The starting design was a 79-residue minibinder modelled against Hbp, a hemin binding protein from Legionella. It lay with its second helix across the target's strands, presenting a mostly hydrophobic face with a run of lysines toward one end. All structures and effects on binding described here came from prediction, not from laboratory measurement.

Target sequence: MKFQKLAFALPFLISQSVFAVSPDQPDACPQPEAFAAVGVNEVEFDELSSMWAAYRTSSSFETAHQWTLIVAPIDAENASDALNQANKALPGLTLNYGPEGEDGMWACLYSNANESLMAIAVTPPVLGDVKRLINKFNLKAIH

Starting binder sequence: MEKIKERFEELRKLKDSIDEEYIDIFLIQGFLIFKFMLKKYMKEPSPPLERRLEKAYELLIKLFERAKEKQEREEEENE

Modelled complex:
Amino acid sequence: MKFQKLAFALPFLISQSVFAVSPDQPDACPQPEAFAAVGVNEVEFDELSSMWAAYRTSSSFETAHQWTLIVAPIDAENASDALNQANKALPGLTLNYGPEGEDGMWACLYSNANESLMAIAVTPPVLGDVKRLINKFNLKAIH
Amino acid sequence: MEKIKERFEELRKLKDSIDEEYIDIFLIQGFLIFKFMLKKYMKEPSPPLERRLEKAYELLIKLFERAKEKQEREEEENE
């Protein structure tokens, strides 16, 4: 455990070159209709809030980029119910902000009409490489 | 404005102290939403956005504390 913390710190200093290879700005954020056509396929329960998150690790959502989509919070009885509620909410999302770039990624923020639910779409995809995402965030902490 | 920047720096330090295996989907979403809402707030401050950032911060602190506690328990069990 202790050695991993030291090794984790070193890549941040060397990763300065990552900013030189930042992905191109998306022409537009994905449309909610594209979210609905693909759907989310994973859920996770949060014991702290007793709420669910639903997500899709990677999809183009009819854009030139691959995005992770995360939808939360969802008040559901179980995983199947959470997934169904999330998918039903997708066409009703409204884009609130984006595409906005930071730390080698682009993000789009959405909500439903009463703002009880938020969604974020991020490119490049983030859930398959949490360590890489954390490294990118730490690079911007130098600013 | 200064208070919110201090809160972001606090969250960044908390994130840096947590090994990747303890970062869950709720922490990822919450941190990203805070980061990009803060960027919007810095360009166009408003009371509604400030309130949303305050609520996001309160949730994030709880999520980071839970992750930190889980990490510390597992480190003690392995020693």

On that helix, binder I25 and F26 sat near target E44, while Q29 hydrogen-bonded to the backbone of target M118. Farther along, binder L32, I33 and F36 covered a patch including target M105, A107, M118 and I120, and binder K35, K39 and K43 paired with target E100, E102 and D103. Each candidate was built from the incumbent, the best design up to that point, and compared with it.

After I25V, predicted binding improved greatly. This residue, near the start of helix 2, had touched target E44, Y55, I70 and L127. Valine kept those neighbours, added target A53, and formed a backbone hydrogen bond to target E44. The pose shifted, moving binder F26 from target E44, F45 and W52 toward S49 and M51. Being one carbon smaller, valine may have let the helix settle closer. This candidate became the incumbent.

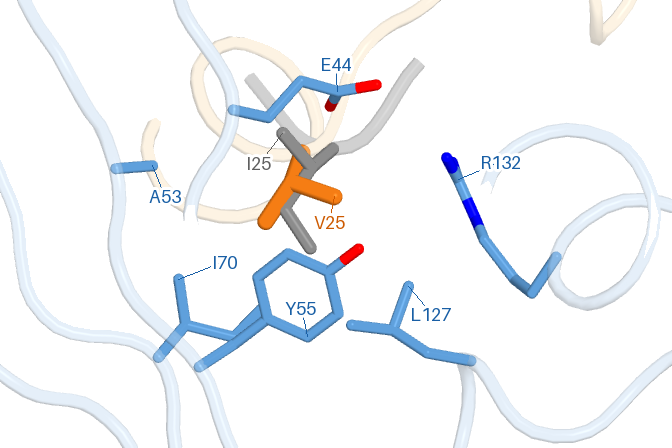
I25V with target E44, A53, Y55, I70 and L127, showing the old side chain in gray, the new one in orange and target residues in blue. Each close-up shows one of several predicted models, with close polar atoms joined by dashes; the text goes by what most predictions agree on, which may be fewer bonds.

For E21P, the prediction was much poorer binding. The glutamate, in the loop before helix 2, had no lasting target contact, and proline only grazed target L133 and I134. Binder V25 lost its hydrogen bond, and F26 returned to its starting neighbours. Proline's rigid backbone may have disfavored the newly gained pose.

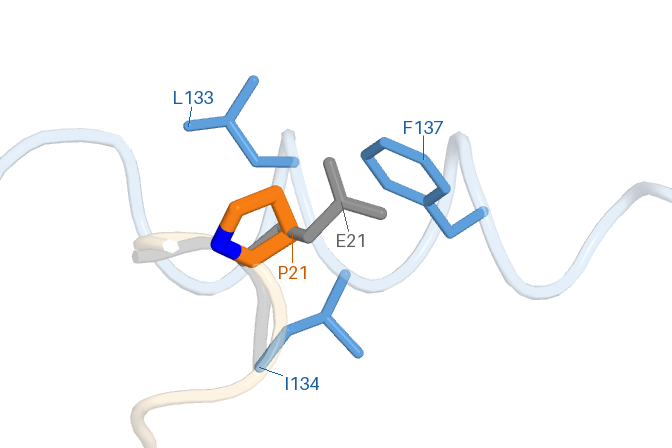
E21P with target L133, I134 and F137, with the old binder laid onto the new pose.

The complex bearing Q29A+K40R was predicted to be looser than the incumbent's. Q29, in the middle of the binding face, had hydrogen-bonded to the backbone of target I70 and M118; alanine merely rested against I70. Binder R40 kept the lysine's contact with target Y97 and added a bond to the backbone of target N96. Losing the glutamine's bonds was the likelier cause, although this pair did not isolate it.

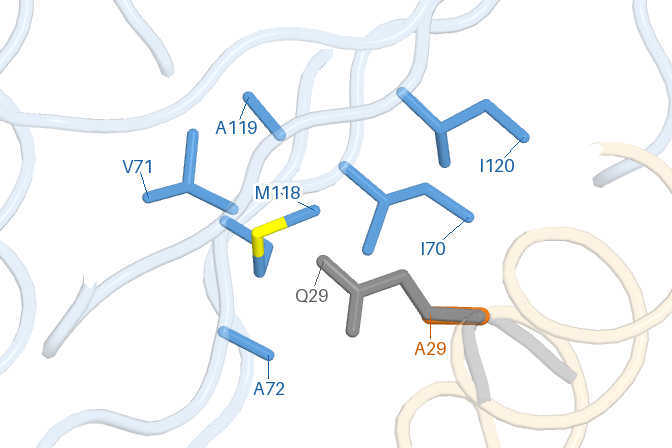
Q29A with target I70, A72, M118 and I120.

Modelled binding after I28T+K40R was essentially unchanged. In a shifted pose, position 28 of helix 2 left target L127, hydrogen-bonded to the backbone of target K131 and touched L133 and I134. Binder R40 again bonded to target N96, but K35 lost its salt bridge to target D103. Gains and losses may have balanced, and the incumbent stayed.

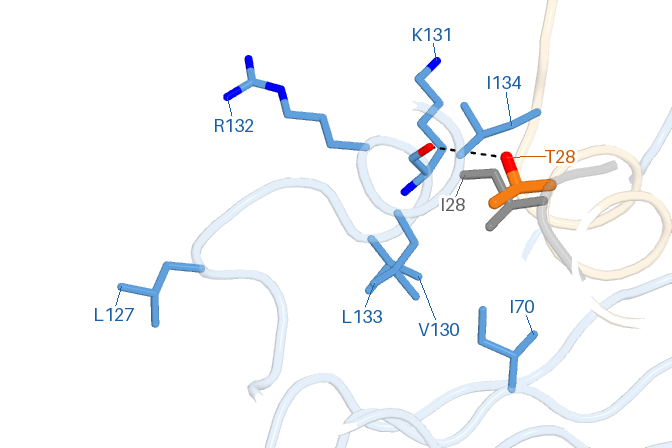
I28T with target L127, K131, L133 and I134.

The computed verdict on M37L was that binding was unaffected. The helix 2 methionine had only brushed target L109, and leucine packed against it more fully. That added hydrophobic contact brought no evident benefit, and the replacement was dropped.

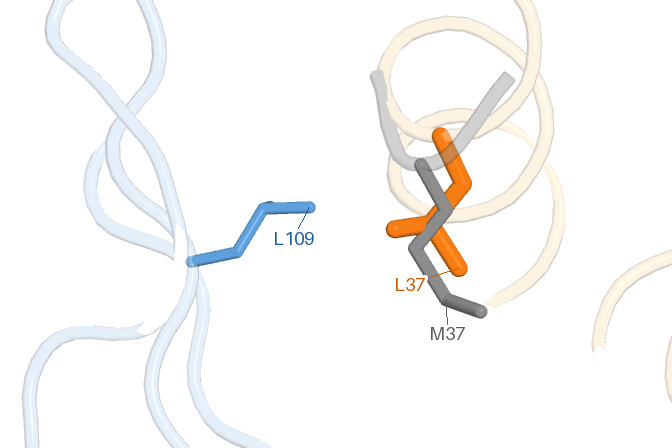
M37L with target L109.

With I28T alone, the modelled complex was about as tight as the incumbent's. Threonine again traded target L127 for K131 and I134, while binder V25 lost target L127 and F36 lost target M105. The similar outcome with and without K40R suggested that the arginine had contributed little in that pairing.

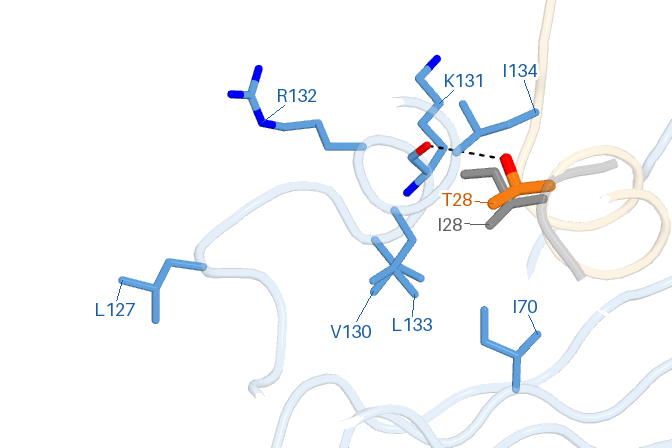
I28T with target L127, K131 and I134.

Following Q29I, predicted binding fell sharply. Isoleucine still touched target I70 but could not hydrogen-bond to the backbone of target I70 or M118. The pose shifted, and binder V25 lost its bond to target E44. Together with the alanine candidate, this suggested that the site needed glutamine's polar amide, for which hydrophobic bulk was no substitute.

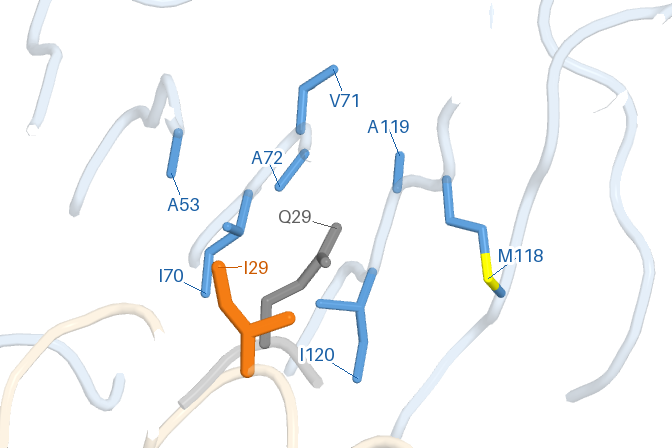
Q29I with target A53, I70, A72 and M118.

For F26Y+L63E, the predicted result was far poorer binding. No reliable pose emerged, so the new contacts could not be read. Binder F26 had lain among target D46, S49, M51, A53, A72 and P73, and L63, in helix 3, against target L48 and S49. A carboxylate beside a leucine and near acidic target residues was plausibly unfavorable, but the two replacements were not separated here.

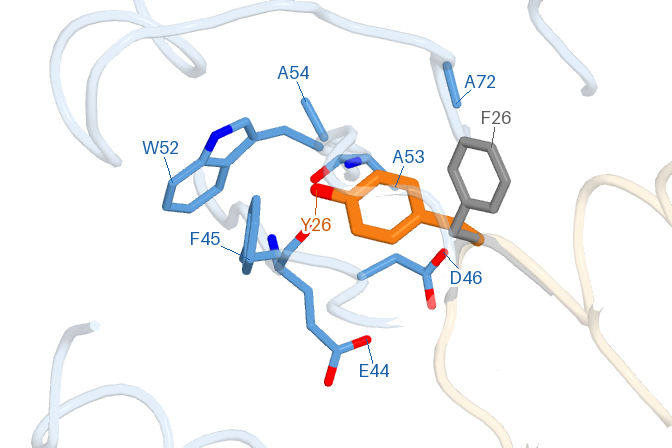
F26Y with target E44, D46, W52, A53 and A72, with the variant laid onto the earlier design's pose.

The complex bearing F26Y+K40R was predicted to be tighter than the incumbent's, and both replacements were carried forward. Binder Y26 kept target D46, S49, A72 and P73 but gave up M51 and A53, while R40 touched target Y97 as lysine had. A hydroxyl-bearing ring may suit this partly polar site, but the contacts did not explain the gain, and neither replacement was tested alone. The tolerance of tyrosine here pointed to L63E as the likelier problem in the previous candidate.

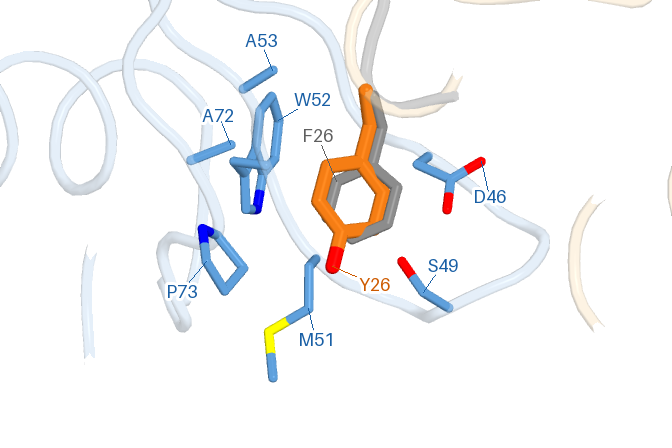
F26Y with target D46, S49, M51, A53, A72 and P73.

Predicted binding after D24P+L32N was greatly reduced, and no dependable pose was found. Binder D24, in the loop just before V25, had sat close to the like charges of target E44 and D46. Binder L32 had lightly touched target M105, I120 and V122. Proline could have distorted the entry to the helix, or asparagine could have been ill suited to the hydrophobic patch.

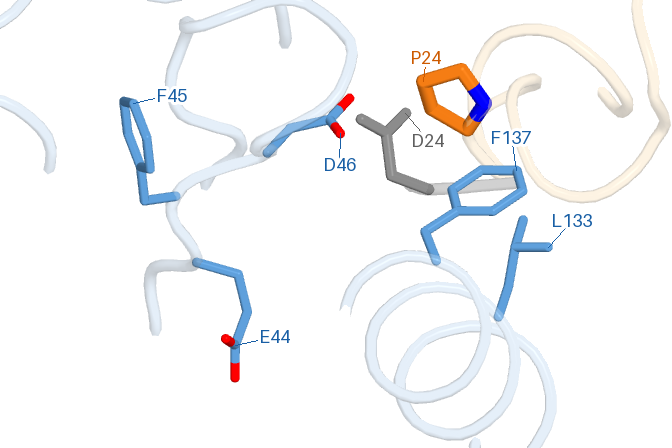
D24P with target E44, F45 and D46.

The computed outcome of R52M was poorer binding. This helix 3 arginine had only skimmed target N96, E115 and M118, and methionine made no consistent contact. Losing a positive charge near target E115 may have mattered, though such faint contacts offered only a weak explanation.

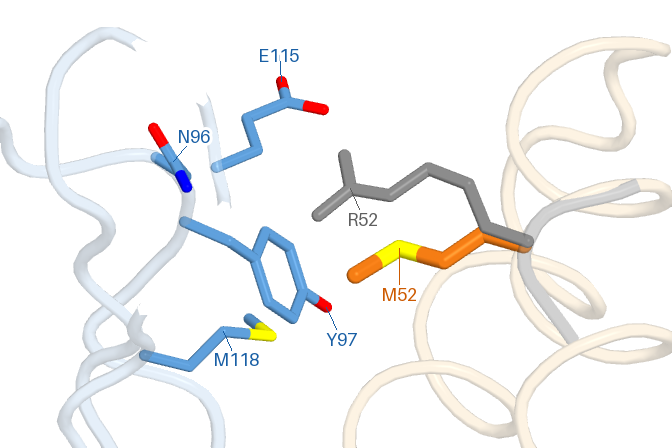
R52M with target N96, Y97, E115 and M118.

With E21M+L27P, the predicted complex was no different in strength from the incumbent's. Binder M21 gained packing and a backbone hydrogen bond with target N135, while position 27 swapped a faint contact with target L48 for one with D46. Binder K39 gained bonds to target E100 and G101, but R66 and K70 of helix 3 lost theirs to target L48 and E47. Proline may have been tolerated because it lay early in helix 2. Neither replacement was kept.

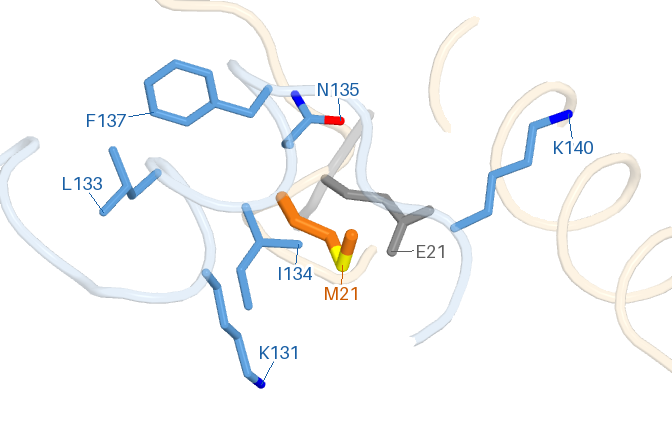
E21M with target K131, L133, I134 and N135.

Expected binding after P48K was about the same. The helix 3 proline had no stable contact, whereas lysine formed a salt bridge with target E115. Exposed salt bridges often add little because water competes for both charges, which may have applied here. The incumbent was retained.

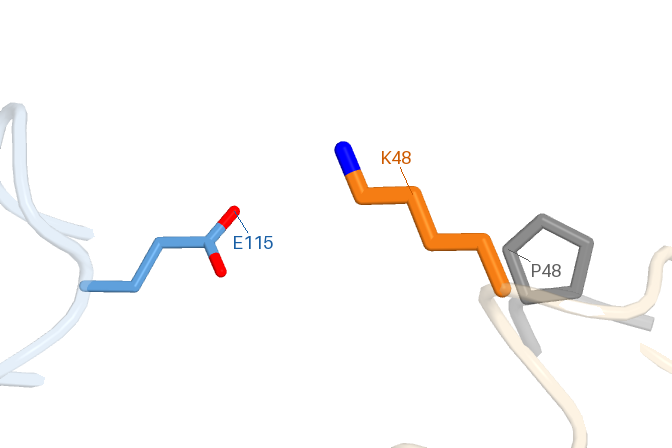
P48K with target E115.

When I28T was tried in the tyrosine-bearing incumbent, the prediction was again unaffected binding. Threonine left target L127 for K131, L133 and I134, this time without the hydrogen bond, and binder E20 gained a salt bridge with target R132. Position 28 thus appeared to accept either side chain, and isoleucine stayed.

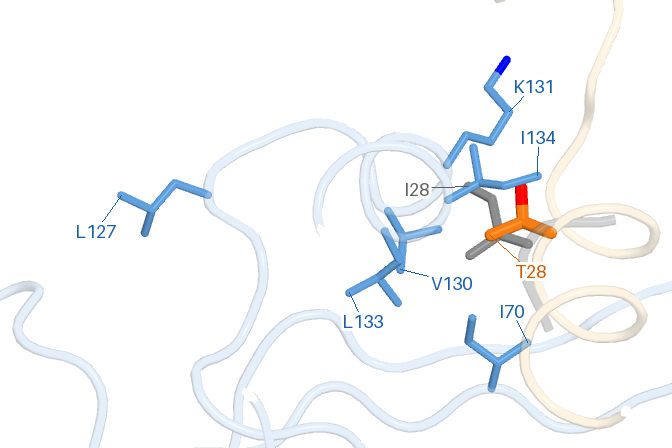
I28T with target L127, K131, L133 and I134.

The complex bearing A56I was modelled as neither tighter nor looser. Neither side chain made a lasting target contact from this helix 3 position, so the extra bulk apparently had nothing to engage. It was not adopted.

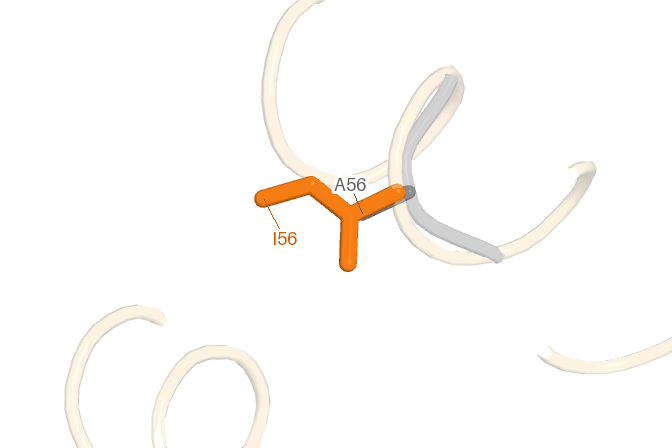
A56I, with no target residue close enough to be drawn.

After D24E+F36W, predicted binding was much weaker. The longer acid at binder position 24 moved off target D46 and against E44, still facing a like charge. Binder W36 kept most of the phenylalanine's neighbours, lost target G101, reached L109 and hydrogen-bonded to the backbone of target E100. Binder R66 and K70 lost their bonds, although that had also happened without penalty in E21M+L27P. Either charge repulsion or an oversized ring could have been responsible.

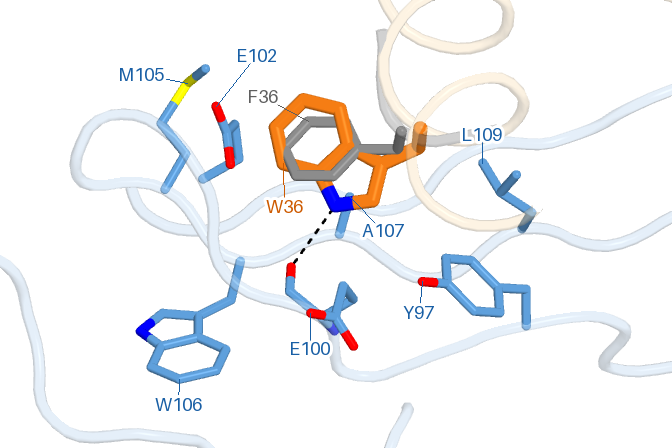
F36W with target E100, E102, M105, A107 and L109.

For Y26T, the computed result was a large loss of binding. Threonine still touched target D46 and A72 but no longer reached S49 or P73. Elsewhere, binder V25, F36 and L63 lost target L127, M105 and L48, respectively. Because threonine also carries a hydroxyl, the result suggested that the aromatic ring was what this site required.

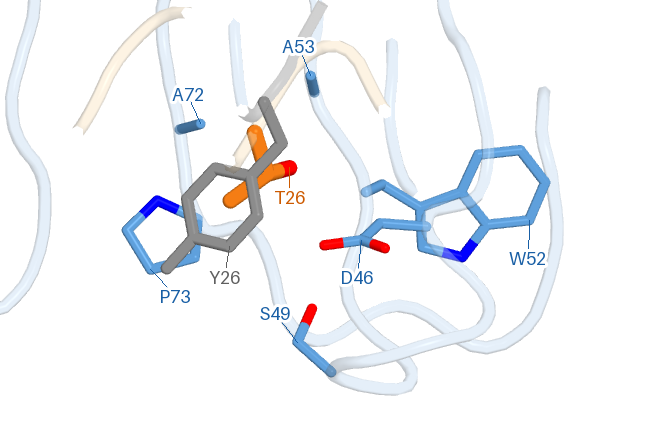
Y26T with target D46, S49, A72 and P73.

The best design overall was I25V+F26Y+K40R, which had a confidently modelled interface and was predicted to bind far better than the start.

Final binder sequence: MEKIKERFEELRKLKDSIDEEYIDVYLIQGFLIFKFMLKRYMKEPSPPLERRLEKAYELLIKLFERAKEKQEREEEENE

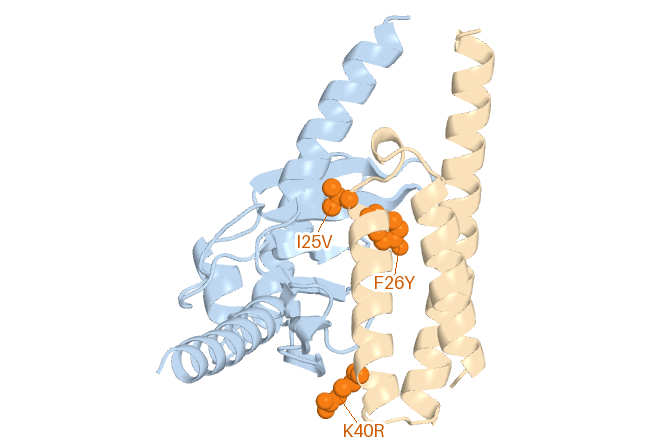
The final complex, with the target in pale blue, the binder in pale orange and the side chains that differ from the start as orange spheres.

The predictions favored a binder anchored by three positions on helix 2. Position 25 preferred valine to isoleucine against target A53, Y55, I70 and L127, with its backbone bonded to E44. Position 26 called for an aromatic ring spanning target D46, S49, A72 and P73, and position 29 for glutamine bonded to the backbone of target I70 and M118. The best design also kept hydrophobic I33 and F36 over the target's methionine-containing patch, lysines at 35, 39 and 43 facing its acidic stretch, L63 against target L48, and arginine at 52.

The predictions argued against proline at binder position 21, a small side chain at 26, a nonpolar one at 29 and methionine at 52. L63E, D24P, L32N, D24E and F36W were suspect, but were seen only in pairs. New contacts from binder positions 28, 37 and 48, and added bulk at 56, brought no predicted gain.